# A minibinder against holo-[acyl-carrier-protein] synthase

An arginine stands out as the only helical residue in a site otherwise built from strands. The site belongs to holo-[acyl-carrier-protein] synthase from Planctomycetia, the target of a 68-residue helical minibinder. Every structure and outcome here comes from computational prediction, and none is measured at the bench.

Target sequence: MEIIGMGSEIIECLRIRRMIERHGEFFLLRVYTMDEIEDCQQRRQSTELFAARWAAKEAVYRSIGTPWRRGLAWTDVEIRYSSEGEPHVQLRGMAKELSERRGVQTIRLTTAFCRAYATATSLALGGGAKPSIPPSETD

Starting binder: SDADKALAPSVRLIGAFLRSEPNEEQIAEAIRALIRLGPRNEEARRTLRSIQGRDPSLDREIEAVLAQ

A model of the two together, with the target as the first chain:
């Protein structure tokens, strides 16, 4: 497996808390899947977990070729944790398409947080070949 | 510190990435990641010092982080 890309992000947990306080479910549903919301809200450190997922989504986008920008959905990158606490990434929609175009086969992700900050780092791994659309006869 | 704990897994993963013989674009990505982490993590700053010069277009940003 070849490393195709890498991304990292840090965010203040306070910024996430303020967004939740100001916008509530409108913010949460824009950024997180229902499964992510349920998982974070079941835990004592819910704000820090939301922040870690936000950092992870940005890190993943960077690792597959671009930071988040308009036209990309935050919910197209879903972060799930194993019973041992290991994060895993599921891609959908445009995020999945971008990853496939770059030849990404798997994503290695790490996340962590404390009271003040959350971080994530993503490695996009694959065969290194650029995915392509079949050549067209026309320009 | 709590910030050190939050940043340590990311800094360790970037270090492993740097040891995997990255190309020039990948080195630039690692430097940009370390610049984001450096204000709050000594190992990230140490790593930045060790790779300064590898991408001259980023050296001023590295210097700014290290001057803090």
């Amino acid at each position: 497996m070849e490393i195709i890309g890498m991304g990292s992000e840090i965010i203040e947990c306070l910024r996430i808390r303020r967004m939740i306080e100001r916008h509530g479910e409108f913010f949460l549903l824009r950024v997180y899947t229902m499964d992510e919301i349920e998982d974070c809200q079941q835990r004592r450190q819910s704000t820090e977990l939301f922040a870690a997922r936000w950092a992870a989504k940005e890190a993943v986008y960077r690792s597959i070729g671009t930071p988040w920008r308009r036209g990309l959905a935050w919910t197209d990158v879903e972060i799930r944790y194993s019973s041992e606490g290991e994060p895993h990434v599921q891609l959908r929609g445009m995020a999945k398409e971008l990853s496939e175009r770059r030849g990404v086969q798997t994503i290695r992700l790490t996340t962590a947080f404390c009271r003040a900050y959350a971080t994530a780092t993503s490695l996009a791994l694959g065969g290194g070949a650029k995915p392509s659309i079949p050549p067209s006869e026309t320009d | 510190s709590d910030a050190d704990k939050a940043l340590a897994p990311s800094v360790r993963l970037i270090g492993a990435f740097l040891r995997s013989e990255p190309n020039e674009e990948q080195i630039a990505e690692a430097i940009r990641a370390l610049i984001r982490l450096g204000p709050r993590n000594e190992e990230a700053r140490r790593t930045l010092r060790s790779i300064q010069g590898r991408d001259p277009s980023l050296d001023r940003e590295i210097e700014a982080v290290l001057a803090q």

The binder's first helix lies across the target's strands, from Cys114 and Tyr117 to the hydrophobic Ile3, Met6 and Leu123. Its second helix reaches the target's helical arginine, Arg62. All replacements are made in the binder, on the best design so far, called the template.

## 1. Serine 10 to lysine, leucine 13 to tyrosine

This variant ranks far lower than the template. In the template's first helix, Ser10 hydrogen-bonds to target Thr121, and Leu13 rests against target Arg108, Thr110, Thr121 and Leu123. Larger side chains may crowd this surface, but the variant cannot be placed reliably enough to tell.

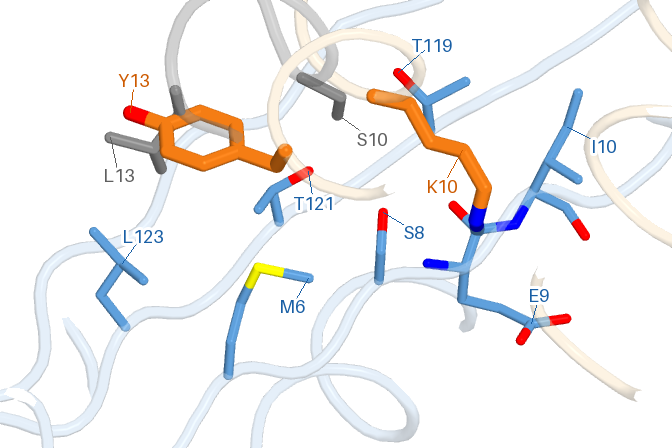
Serine 10 to lysine and leucine 13 to tyrosine near target Thr121 and Leu123, with old side chains gray, new ones orange and target residues blue. These views use one predicted model apiece and draw its polar contacts as dashes; some don't hold up in repeat predictions, and the text doesn't count them.

## 2. Isoleucine 14 to serine, alanine 30 to methionine

Predicted affinity falls sharply. Binder Ile14 and Ala30, on the first and second helices, both graze target Met6. No dependable binding mode emerges, and such faint original contacts do not explain the loss. Disturbed packing between the helices is one possibility.

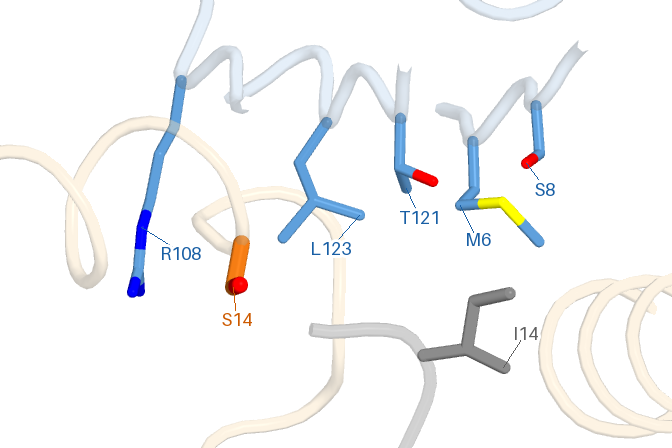
Isoleucine 14 to serine, overlaid on the template's pose, near target Met6, Ser8 and Thr121.

## 3. Alanine 6 to glutamine, arginine 36 to glutamate

The pair brings a large predicted loss. Binder Ala6 nestles against target Phe113 and Cys114, while Arg36, on the second helix, hydrogen-bonds to the backbone of target Ser8 and lies along Arg62. The variant's placement is uncertain. Glutamate might be expected to suit a nearby arginine, but any benefit could be outweighed by glutamine's bulk or the loss of Arg36's contacts.

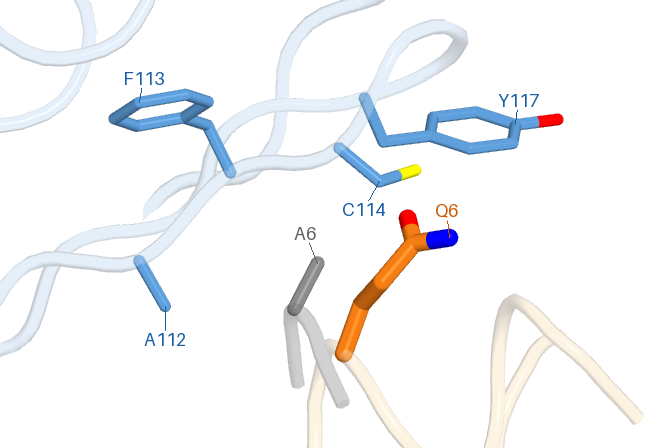
Alanine 6 to glutamine beside target Phe113 and Cys114.

## 4. Isoleucine 14 to valine, phenylalanine 17 to histidine

The variant underperforms in silico. Phe17, late in the binder's first helix, covers target Ile3, Met6 and Leu123. Polar histidine and a shorter residue 14 may offer this patch too little hydrophobic surface, though the model settles on no clear arrangement.

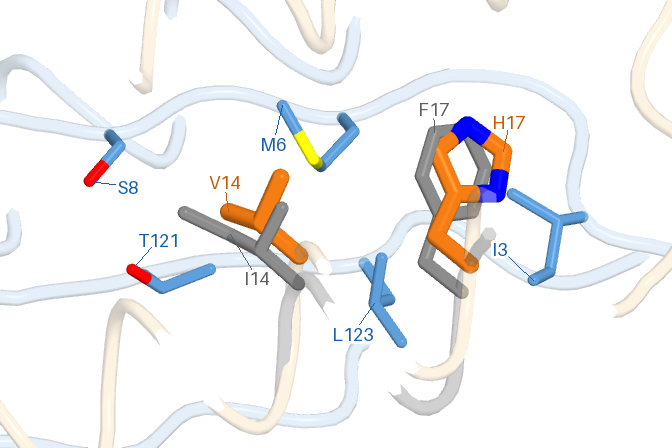
Isoleucine 14 to valine and phenylalanine 17 to histidine near target Ile3, Met6 and Leu123.

## 5. Aspartate 2 to phenylalanine, phenylalanine 17 to tryptophan

These replacements rank far lower. Binder Asp2 touches target Cys114 at one end of the first helix, and Phe17 meets the hydrophobic patch at the other. The new rings may be too bulky, but there is no trustworthy complex in which to check.

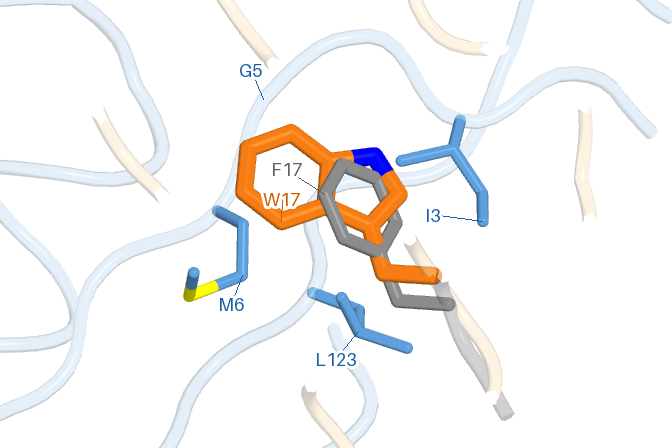
Phenylalanine 17 to tryptophan beside target Ile3, Met6 and Leu123.

## 6. Leucine 7 to methionine, proline 9 to histidine

Predicted affinity falls. In the first helix, binder Leu7 contacts target Ile10 and Thr119, and Pro9 sits against target Thr110 and Ala112. The variant's contacts are unresolved; histidine may fit poorly in the space that compact proline occupies.

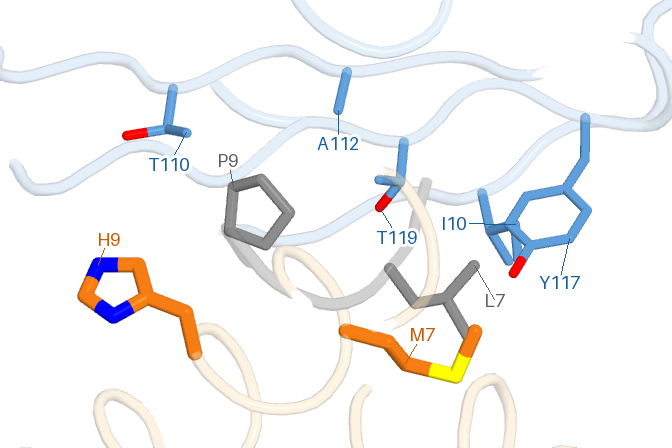
Leucine 7 to methionine and proline 9 to histidine near target Ile10, Thr110, Ala112 and Thr119.

## 7. Glutamine 26 to isoleucine, arginine 36 to valine

This variant underperforms heavily in silico. From the second helix, binder Gln26 and Arg36 hydrogen-bond to the target backbone at Ile3 and Ser8, respectively. Neither new side chain can do so, which may contribute to the lack of a well-defined complex.

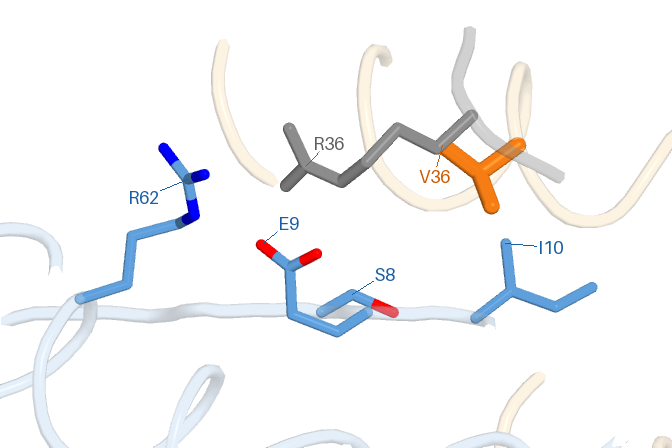
Arginine 36 to valine near target Ser8, Glu9 and Arg62.

## 8. Phenylalanine 17 to valine

The result is a large predicted gain, and the variant becomes the template. Binder Val17 keeps the contacts with target Ile3, Met6 and Leu123 and adds Ile133. Binder Gln26 now leans on target Ile3 and Glu29 on target Met6, while binder Arg19 forms a salt bridge with target Glu137. A smaller side chain that is still hydrophobic plausibly lets the second helix settle closer.

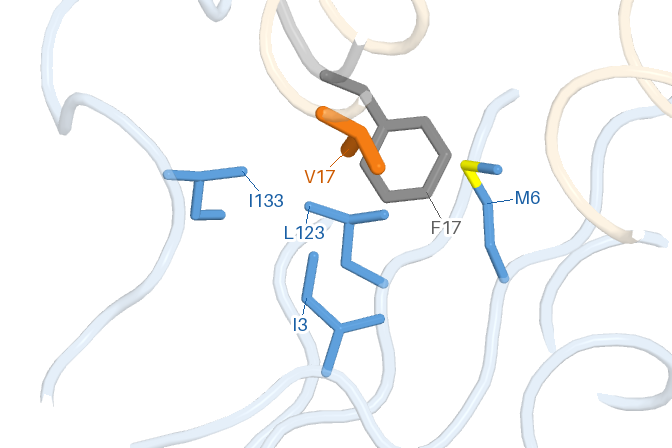
Phenylalanine 17 to valine among target Ile3, Met6, Leu123 and Ile133.

## 9. Leucine 7 to histidine, serine 10 to glutamine

The variant ranks lower than the new template. Both side chains reach more of the target than before, with binder His7 hydrogen-bonding to target Thr119, and Gln10 to target Thr110 and Thr121. However, the binder shifts, and its Ala6 leaves target Phe113 and Cys114. The added bonds seem to cost the helix its original seating.

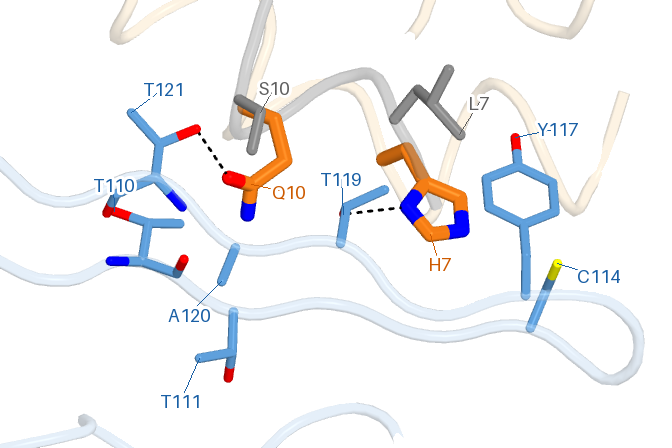
Leucine 7 to histidine and serine 10 to glutamine near target Thr110, Thr119 and Thr121.

## 10. Isoleucine 14 to leucine, arginine 36 to isoleucine

A predicted loss follows. In this template, binder Arg36 forms a salt bridge with target Glu9 and lies against Arg62, whereas isoleucine only skims them. Binder Leu14 presses more closely on target Thr121, but Leu37 loses target Ile10, and the binder's Arg19 salt bridge disappears. Removing the charge at position 36 is a plausible cause, though it is not isolated.

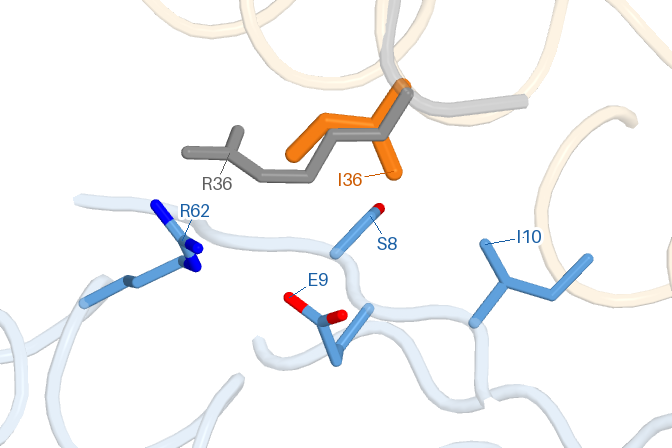
Arginine 36 to isoleucine near target Glu9, Ile10 and Arg62.

## 11. Alanine 3 to threonine, leucine 7 to valine

Predicted affinity rises, and both replacements enter the template. Binder Thr3 rests against target Tyr117, which alanine only brushes, while Val7 loosens leucine's contact with target Ile10 and Thr119. Binder Leu13 gains target Arg108, and Arg19 loses its salt bridge. Better coverage of the tyrosine ring may help, but either replacement could be responsible.

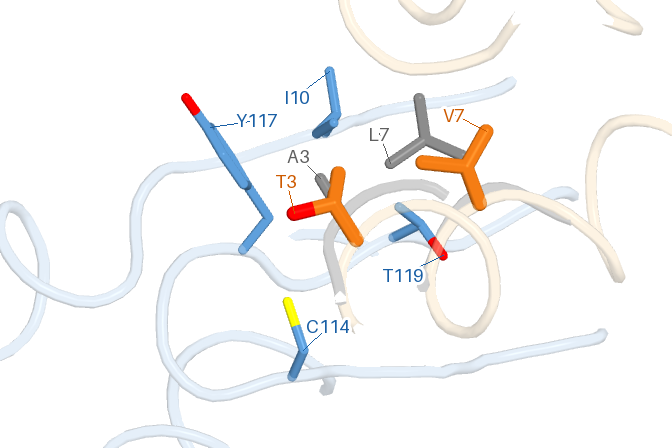
Alanine 3 to threonine and leucine 7 to valine near target Ile10, Tyr117 and Thr119.

## 12. Valine 7 to isoleucine, glutamine 26 to aspartate

The ranking is essentially unchanged, so the template stays. Binder Ile7 restores firmer contact with target Ile10. Binder Asp26 still touches target Ile3 but lacks glutamine's hydrogen bond to its backbone. The two effects may be small, or they may cancel.

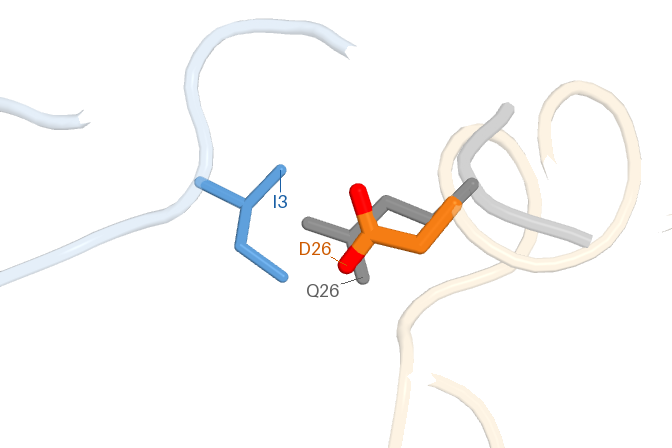
Glutamine 26 to aspartate beside target Ile3.

## 13. Aspartate 2 to tryptophan, threonine 3 to lysine

This pair underperforms the template in silico. Binder Trp2 and Lys3 meet the same target residues as their predecessors, Cys114 and Tyr117, so their extra bulk finds no new partners. Binder Arg36 also loses its close contact with target Arg62, though the link to these replacements is unclear.

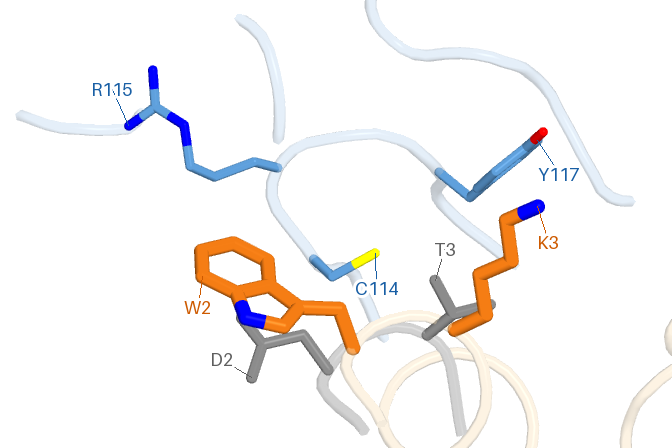
Aspartate 2 to tryptophan and threonine 3 to lysine near target Cys114, Arg115 and Tyr117.

## 14. Serine 10 to proline

Predicted affinity falls with this single replacement. Binder Pro10 contacts target Thr110, Thr119, Ala120 and Thr121, and hydrogen-bonds to Thr121 through backbone. Proline lacks serine's hydroxyl and tends to strain a helix, either of which could outweigh the broader contact.

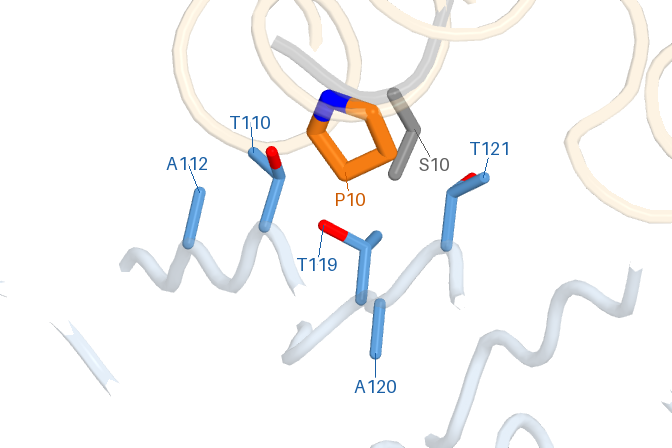
Serine 10 to proline against target Thr110, Thr119, Ala120 and Thr121.

## 15. Glutamine 26 to leucine, glutamate 63 to arginine

The variant ranks about level and is not carried forward. Binder Leu26 trades the hydrogen bond to target Ile3 for nonpolar contact spanning Ile3 and Gly5. That may offset looser contact of binder Glu29 with target Met6, and of binder Arg36 with target Arg62. Position 63, in the fourth helix, makes no lasting target contact with either side chain.

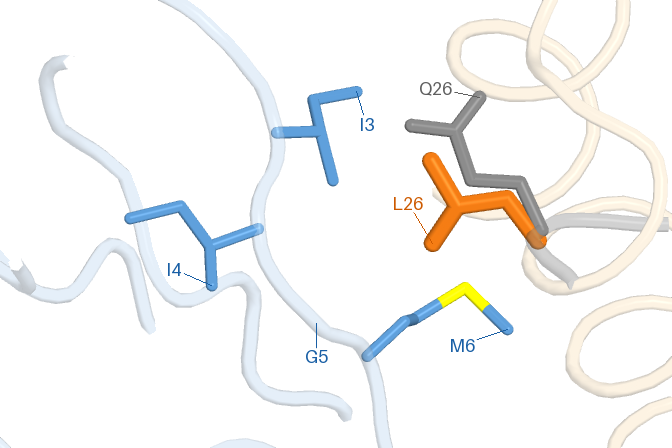
Glutamine 26 to leucine near target Ile3, Gly5 and Met6.

## 16. Aspartate 2 to asparagine, glutamine 26 to leucine

Predicted affinity holds roughly steady, and the template is kept. Binder Asn2 touches target Cys114 as aspartate does, suggesting that the charge is dispensable. Binder Leu26 again covers target Ile3 and Gly5, while Glu29 loses both its packing and its hydrogen bond with target Met6.

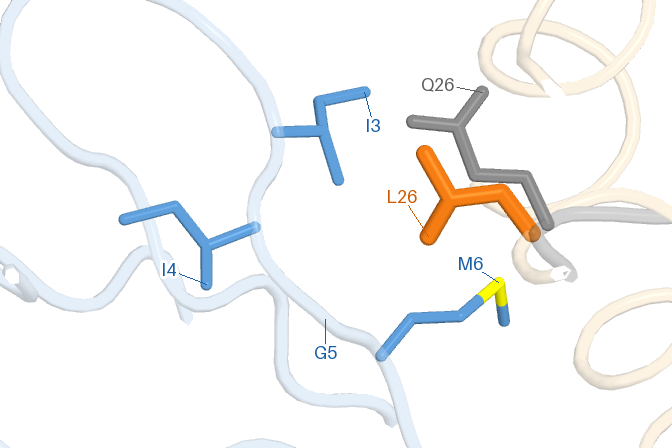
Glutamine 26 to leucine alongside target Ile3, Ile4, Gly5 and Met6.

## 17. Glutamine 26 to valine, alanine 33 to glycine

This variant outperforms the template in silico and replaces it. Binder Val26 gives up the hydrogen bond but touches both Ile3 and Met6 of the target. Binder Gly33, like alanine, only grazes target Ser8. Binder Glu21 gains target Ile3 and Ala30 gains target Met6, while binder Leu13 and Val17 lose target Arg108 and Leu123, respectively. Together, the smaller residues may seat the second helix better over the hydrophobic patch.

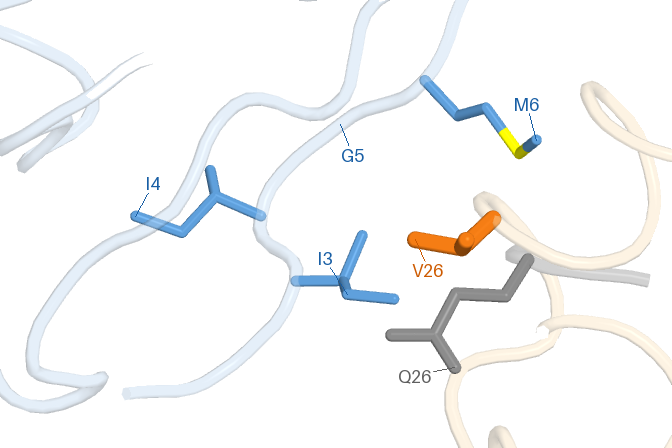
Glutamine 26 to valine near target Ile3 and Met6.

## What the predictions favor

The best design is variant 17, which ranks far higher than the start and has a confidently modelled interface. It carries Thr3, Val7, Val17, Val26 and Gly33.

Final binder: SDTDKAVAPSVRLIGAVLRSEPNEEVIAEAIRGLIRLGPRNEEARRTLRSIQGRDPSLDREIEAVLAQ

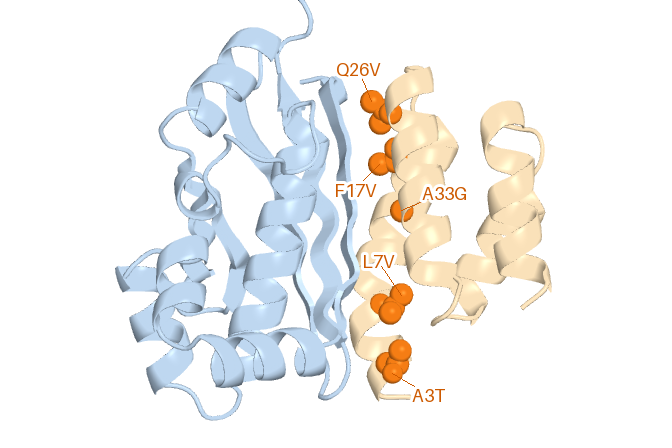
The final complex, with the target pale blue, the binder pale orange and side chains that differ from the start as orange spheres.

The predictions favor compact hydrophobic side chains over target Ile3 and Met6. Valine at binder position 17 is the clearest case, as the only gain traced to a single replacement. Binder Ile14, Ala30 and Val26 share this patch, and position 26 appears not to need its hydrogen bond. Val26 is supported only together with Gly33, as Thr3 is with Val7.

Along the first helix, the favored side chains are mostly small: Thr3 against target Tyr117, Ala6 against target Phe113 and Cys114, Pro9 against target Ala112, and Ser10 bonded to target Thr121, with binder Leu13 alongside. Binder Leu37 and Arg40 cover target Ile10, though neither is varied. Binder Arg36 seems worth keeping despite the like charge of target Arg62, since every variant without it ranks lower, although each has a second replacement.

The predictions disfavor proline at binder position 10 and, on evidence from paired replacements, long side chains there or added bulk at the start of the first helix. They also disfavor aromatic rings at position 17. On this surface, extra contacts alone do not ensure a predicted gain, and a close fit of both helices appears to matter more.